Engineer: The target is a RusA-like resolvase: MTGRMIHTFVPGTPVPQGSVDVYRGRVVSVKPPLKAWRNRIRKATLERHEGEPLDGPLTVALAFQLAPPQRPRWPLPAVKPDLDKLIRSVLDSLSTVKHKGAVVSPGVITDDARIVHITAAKAYHGTPGVMITITQTGEPAHA
The starting design is an 86-residue minibinder: SELERKIRELRRLLSKDRYDDEDVLRILYTLIEVSDLMVEEGIITEDEADAIFEEQQAIAEQAYDQEEYRRFVRSVREVLRELLSR

Predicted complex (target, then binder):
């Protein structure tokens, strides 16, 4: 009777939200590796969810698994990529995208504005990827 | 002309059977080059070039499968046709 939940592991090297290229005075924001990573997240989460996007208060937990270097300086990846940029790329992949009022890209959540709590960590692991848990809590105030 | 050569390059990129994100990026860079040359020749203004690119990039960012890639490609092809009619 409490909320709905999505729980899945998305394999692949996590790609952070990065800077843009500037070419002849124009900002180029398309980045093929980032776009591919976001599509993997979108597909994997949609496979674990049927029906309408989650449209209530959300808790999101992200556990990033990064491939260790040969000689890591620390047992934890206190190095690039920045955790906040890894979080951003995942959250952008979860949302339904609209253009001129029409859904152009389906997502498992209506809008990342629904997220009221995030926990996130990065750690070294032999299998790169991200474990994603999304939990909808509570009912709308007006039913 | 250099403009004519870049237009031929863009047409070639827009004529593939299948597309991927690298194709999308290549199309966007070539569109910048074509529109930049059109600005230099006075065919379009800098503001028009900016508006064209922003709209096409927004479409490109949302293309993930072949149908969506083809929609993006059709959009660029339509823009090119309009520009060449001036």
């Amino acid at each position: 009777m409490t909320g709905r939940m999505i729980h899945t592991f998305v394999p692949g090297t996590p790609v952070p939200q990065g800077s843009v290229d500037v070419y002849r005075g124009r900002v180029v924001s398309v980045k093929p590796p980032l776009k591919a990573w976001r599509n993997r997240i979108r597909k994997a989460t949609l496979e674990r969810h049927e029906g309408e996007p989650l449209d209530g208060p959300l808790t999101v937990a992200l556990a990033f698994q990064l491939a260790p270097p040969q000689r890591p300086r620390w047992p934890l990846p206190a190095v690039k990529p920045d955790l906040d940029k890894l979080i951003r790329s995942v959250l952008d992949s979860l949302s339904t995208v609209k253009h001129k009022g029409a859904v152009v890209s389906p997502g498992v959540i209506t809008d990342d504005a629904r997220i009221v709590h995030i926990t996130a960590a990065k750690a070294y692991h032999g299998t790169p990827g991200v474990m994603i848990t999304i939990t909808q809590t509570g009912e709308p105030a007006h039913a | 002309s250099e403009l004519e050569r870049k237009i031929r390059e863009l047409r070639r990129l827009l004529s593939k059977d299948r597309y991927d994100d690298e194709d999308v990026l290549r199309i966007l860079y070539t569109l910048i080059e074509v529109s930049d040359l059109m600005v230099e020749e006075g065919i379009i203004t800098e503001d028009e070039a900016d508006a064209i690119f922003e709209e096409q990039q927004a479409i490109a960012e949302q293309a993930y499968d072949q149908e969506e890639y083809r929609r993006f490609v059709r959009s660029v092809r339509e823009v090119l046709r309009e520009l060449l009619s001036r």
Where do they meet?

Analyst: The binder's second and third helices lie against the target's Tyr23 to Val30 loop and the helical stretch carrying Pro32, Lys35 and Asn39, and also reach its strand residue Val104. All structures and binding changes here are computed predictions, not measurements.

Engineer: What does tryptophan in place of Ile32, in the binder's second helix, do?

Analyst: Ile32 rests against target Tyr23, Arg24 and Arg26. Predicted affinity falls sharply. No reliable complex emerges, perhaps because the indole is too bulky to fit against this loop.

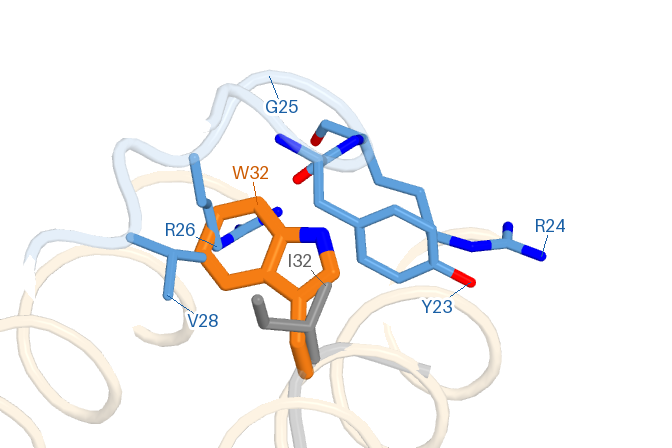
Tryptophan (orange) in place of Ile32 (gray), overlaid on the starting pose beside target Tyr23, Arg24 and Arg26 (blue). Only one of the repeated predictions is pictured each time, with dashes for its possible hydrogen bonds; the discussion ignores those that don't recur across predictions.

Engineer: And lysine in place of Tyr29?

Analyst: Tyr29 hydrogen-bonds to the target's Asp21 and touches its Tyr23 and Val28. Predicted affinity holds about level. Lysine keeps only the Tyr23 contact, but a new salt bridge from binder Asp36 to target Arg26 may compensate. The starting design remains the current lead.

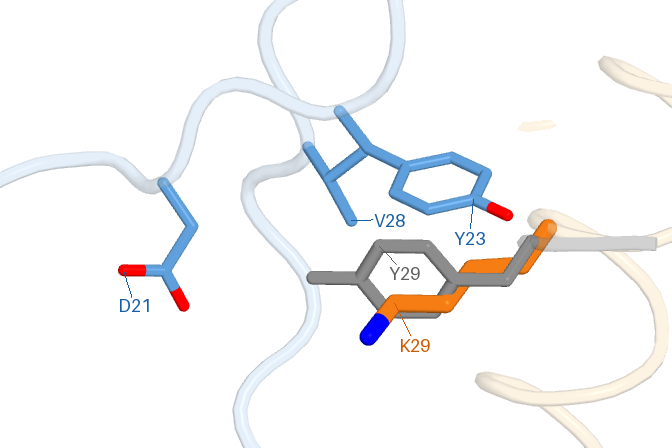
Lysine in place of Tyr29, with target Asp21, Tyr23 and Val28.

Engineer: Tyrosine in place of Glu61, in the third helix?

Analyst: Glu61 hydrogen-bonds to target Ser29. The variant is comparable by the score and is not kept. Tyrosine lies against target Ser29, Val30 and Arg38 and hydrogen-bonds to the arginine, apparently an even trade.

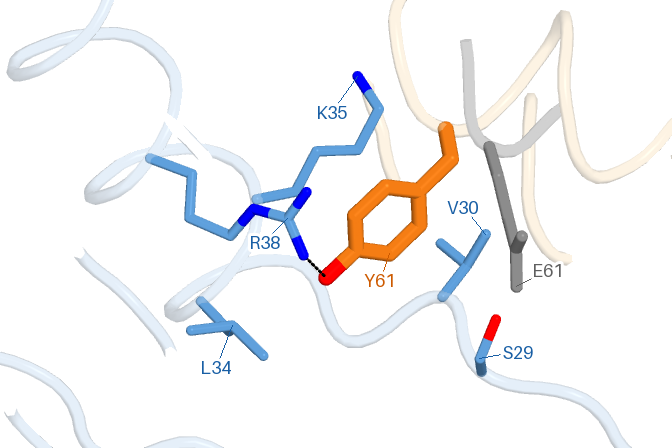
Tyrosine in place of Glu61, with target Ser29, Val30 and Arg38.

Engineer: What about arginine in place of Gln57, glutamine in place of Glu61 and asparagine in place of Tyr69?

Analyst: Gln57 hydrogen-bonds to the target backbone at Val27 and Ser29, Glu61 bonds to Ser29, and Tyr69 grazes target Lys35. This variant is predicted to bind far more weakly, with no dependable placement. Disrupting the backbone bonds is a plausible cause, though no substitution is isolated.

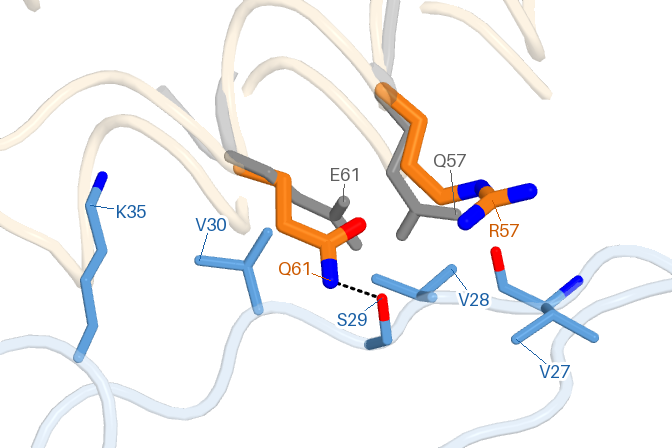
Arginine and glutamine in place of Gln57 and Glu61, with target Val27, Ser29 and Lys35.

Engineer: Methionine in place of the binder's Asp21?

Analyst: That aspartate touches target Pro32 and forms a salt bridge with Lys35. Predicted affinity falls. Methionine touches both but cannot pair charges, and new binder backbone bonds to Lys35 seem not to make up for it.

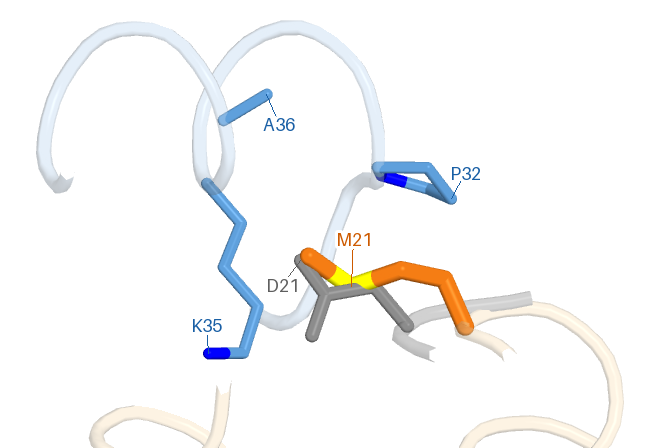
Methionine in place of binder Asp21, with target Pro32 and Lys35.

Engineer: Tyrosine in place of the neighbouring Glu22?

Analyst: Glu22 sits against target Pro32. Predicted affinity rises, making this the current lead. Tyrosine keeps that contact, and binder Tyr64 gains one with target Arg42. An aromatic face probably suits the proline ring better than a carboxylate does.

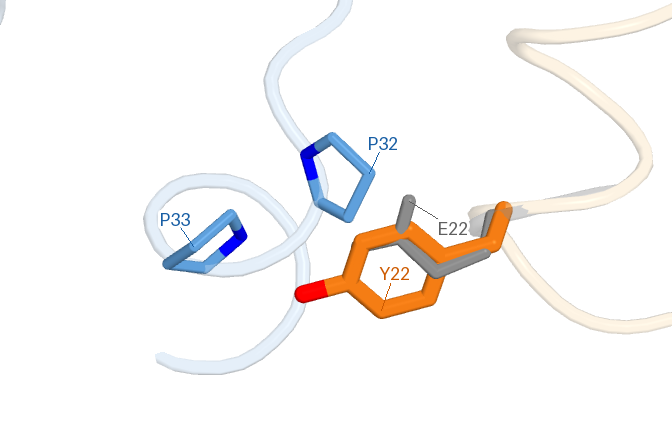
Tyrosine in place of Glu22, with target Pro32 and Pro33.

Engineer: The next step puts tryptophan in place of both Tyr29 and Gln57, aspartate in place of Ala49 and glutamate in place of Phe53. What follows?

Analyst: All four face the target loop: Tyr29 at Tyr23, Gln57 along the backbone, Phe53 against Arg26 and Ala49 just brushing it. The result is far inferior by the score, without a credible complex. Crowding and lost aromatic packing may both contribute.

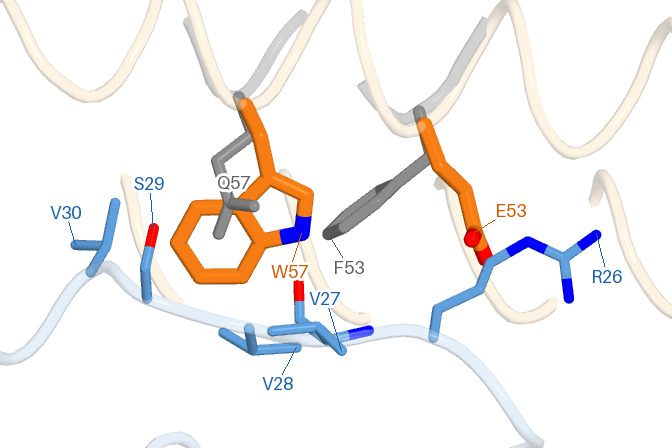
Tryptophan and glutamate in place of Gln57 and Phe53, overlaid on the lead's pose beside target Arg26 to Val30.

Engineer: Glutamine in place of Tyr22, tryptophan in place of Glu54 and phenylalanine in place of Glu61?

Analyst: Tyr22 covers target Pro32, Glu54 has no steady partner, and Glu61 bonds to target Ser29. Predicted affinity falls steeply. Phenylalanine makes broad contact, but tryptophan finds no partner, glutamine scarcely reaches Pro32, and binder Gln57 loses a bond to Ser29. Uncovering the proline may be part of the cost.

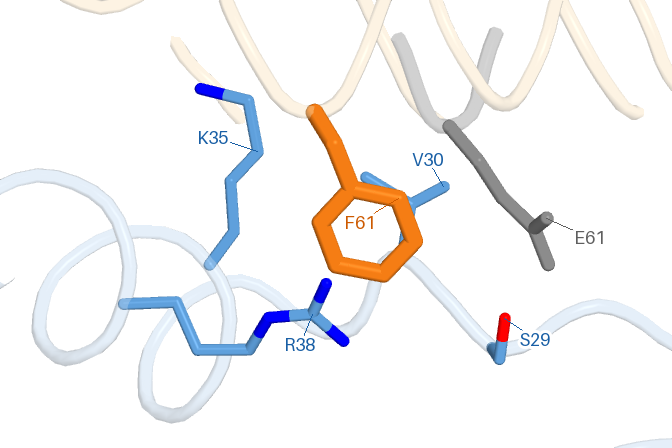
Phenylalanine in place of Glu61, with target Ser29, Val30, Lys35 and Arg38.

Engineer: Tryptophan in place of both binder Asp21 and Ile32, with leucine in place of Gln62?

Analyst: Asp21 pairs with target Lys35, Ile32 fits against the loop, and Gln62 skims target Val104 and Ser105. Much weaker binding is predicted, and no convincing arrangement appears. Tryptophan at 32 has that effect alone, so it may suffice here.

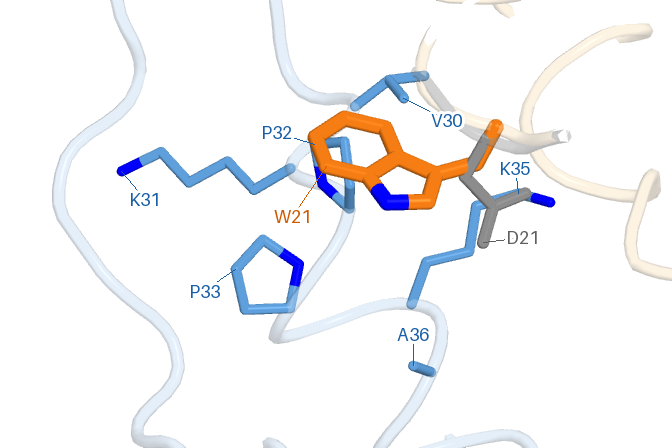
Tryptophan in place of binder Asp21, overlaid on the lead's pose beside target Pro32 and Lys35.

Engineer: How about lysine in place of Tyr29, glycine in place of Ala60, tyrosine in place of Gln62 and threonine in place of Asp65?

Analyst: Tyr29 meets target Asp21, Tyr23 and Val28. Ala60 grazes target Val30 and Lys35, Gln62 skims the strand, and Asp65 has no lasting contact. The combination is predicted to bind more tightly and becomes the current lead. Tyr62 nestles against target Val97, Val104 and Ser105, while binder Glu55 gains a hydrogen bond to target His99 and a salt bridge with Lys100. Since Lys29 alone changes little, the strand contacts are the likelier explanation.

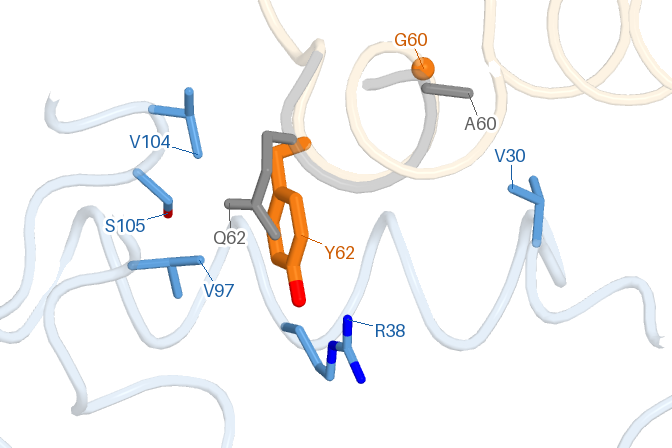
Tyrosine and glycine in place of Gln62 and Ala60, with target Val30, Val97, Val104 and Ser105.

Engineer: Aspartate in place of Ala49, by itself?

Analyst: Ala49 only brushes target Arg26. Predicted affinity falls a long way. Aspartate forms a salt bridge with Arg26, but binder Asp36 loses its own, and binder Val24 and Leu28 leave target Val30. With three acids already around that arginine, another may compete and shift the loop.

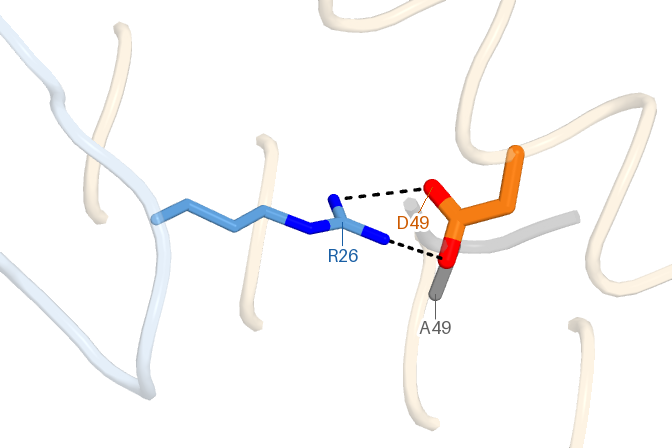
Aspartate in place of Ala49, with target Arg26.

Engineer: Tryptophan in place of Glu55, valine in place of Gln57, phenylalanine in place of Tyr62 and aspartate in place of Tyr64?

Analyst: In order, the originals engage the target's His99 and Lys100, its loop backbone, its strand valines, and its Lys35 and Asn39. By the score, this step is greatly inferior. Aspartate gains a salt bridge with target Lys43, but tryptophan gives up the one with Lys100, phenylalanine leaves target Val97, and valine's side chain cannot hydrogen-bond. The polar losses probably outweigh the gain.

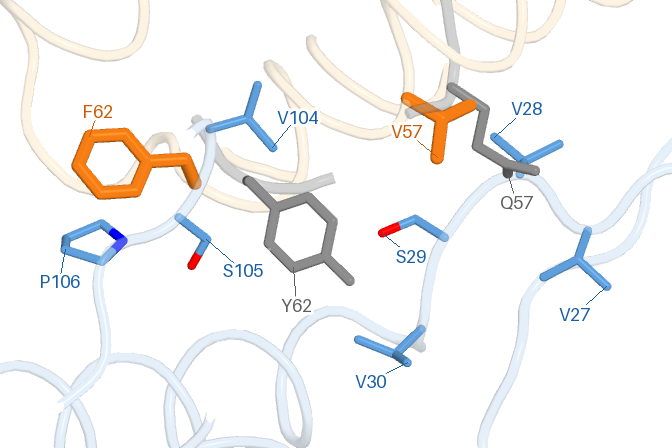
Phenylalanine and valine in place of Tyr62 and Gln57, with target Val27, Ser29, Ser105 and Pro106.

Engineer: Asparagine in place of Gln57, tyrosine in place of Ala58 and leucine in place of Ile59?

Analyst: Gln57 bonds to target Val27 and Ser29, while the other two hardly reach target His99. Predicted affinity rises, and all three enter the current lead. Asparagine preserves the hydrogen bonds, leucine meets His99, and tyrosine lies against target Val97 and His99 while bonding to the Lys98 backbone. Together they seem to extend the strand contact without releasing the loop.

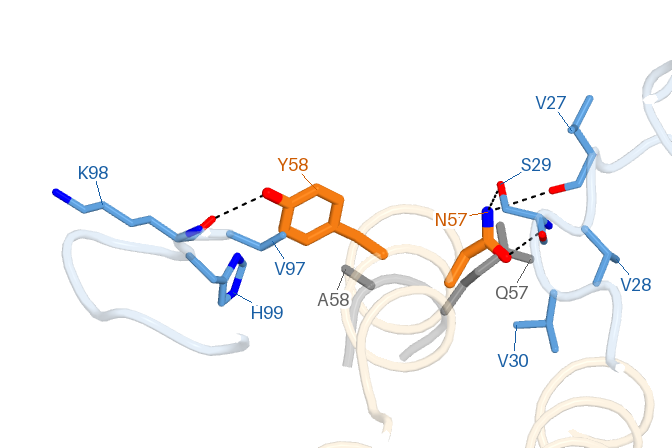
Asparagine and tyrosine in place of Gln57 and Ala58, with target Val27, Ser29 and Val97 to His99.

Engineer: Tyrosine in place of both Leu25 and Arg71, isoleucine in place of Glu61 and glutamine in place of Tyr69?

Analyst: Leu25 touches target Pro32, and Glu61 now pairs with target Arg38. In the fourth helix, Arg71 bonds to the target's Val104 backbone and Tyr69 grazes its Lys35. Binding is predicted to be far weaker. Tyr25 shifts to target Asp21 and Val28, Tyr71 bonds to target His99 instead, and isoleucine makes little contact. The lost salt bridge and proline packing could both matter.

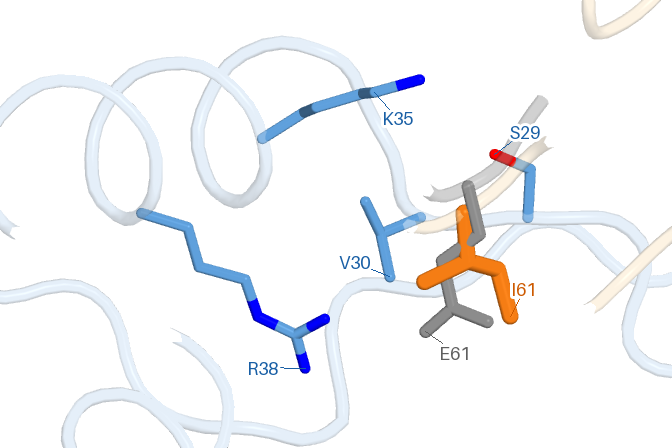
Isoleucine in place of Glu61, with target Ser29, Lys35 and Arg38.

Engineer: Histidine in place of Leu25, glutamate in place of Asp36 and methionine in place of Tyr64?

Analyst: Leu25 meets target Pro32, Asp36 bridges target Arg24 and Arg26, and Tyr64 spans target Lys35, Asn39 and Arg42. Predicted affinity falls heavily. Histidine adds hydrogen bonds, but glutamate holds only Arg24 and methionine misses Lys35. Those losses, or the cost of burying a polar histidine, may be responsible.

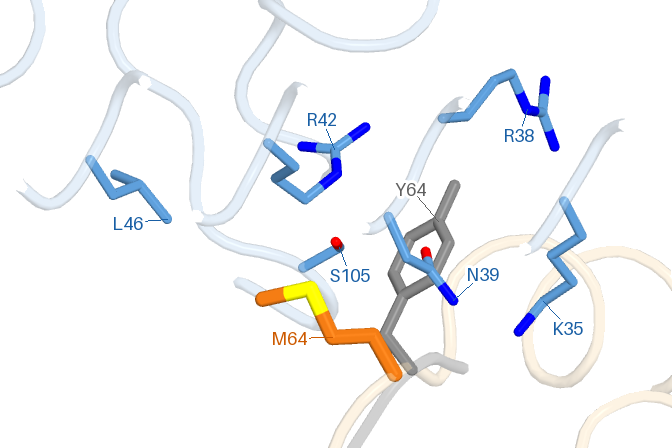
Methionine in place of Tyr64, with target Lys35, Asn39 and Arg42.

Engineer: Aspartate in place of both Tyr22 and Leu59, with asparagine in place of Asp50?

Analyst: Tyr22 covers target Pro32, Leu59 touches target His99, and Asp50 pairs with target Arg26. The variant is far inferior by the score and has no trustworthy docked structure. Charging two packing positions while neutralizing a salt bridge probably removes too much support.

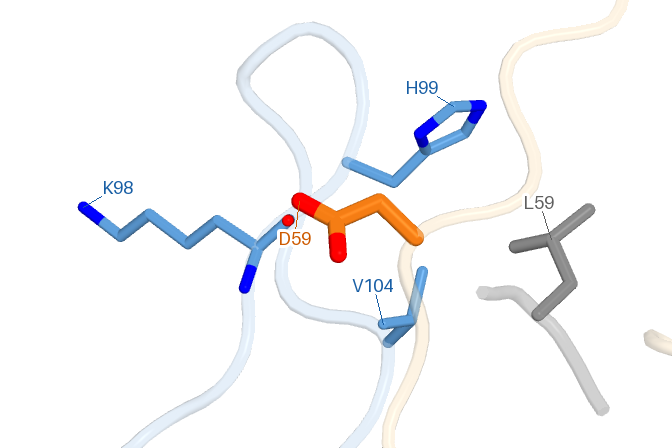
Aspartate in place of Leu59, overlaid on the lead's pose beside target Lys98, His99 and Val104.

Engineer: Which design is best overall?

Analyst: The one carrying Tyr22, Lys29, Asn57, Tyr58, Leu59, Gly60, Tyr62 and Thr65, predicted to bind far more tightly than the start, with a confidently modelled interface: SELERKIRELRRLLSKDRYDDYDVLRILKTLIEVSDLMVEEGIITEDEADAIFEEQNYLGEYAYTQEEYRRFVRSVREVLRELLSR

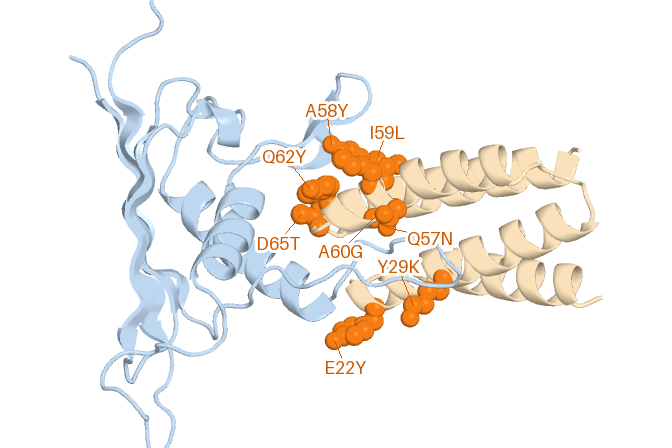
The final complex, with the target pale blue, the binder pale orange and the substituted side chains as orange spheres.

Engineer: So what does this target want from a binder?

Analyst: The predictions favor acids facing its basic residues: binder Asp21 at Lys35, Asp36, Glu46 and Asp50 around Arg26, Glu55 at Lys100, and Glu61 at Arg38. They also favor an amide at binder position 57 to bond with the loop backbone, a compact hydrophobic residue at 32, Tyr22 and Leu25 over target Pro32, and Tyr64 along the target helix. Tyrosines at binder positions 58 and 62 appear to suit the strands, although that evidence comes from combined substitutions.

They disfavor tryptophan at binder position 32, losing the charge at 21 and adding an acid at 49. Less certainly, they disfavor giving up the amide at 57 or making the packing positions polar.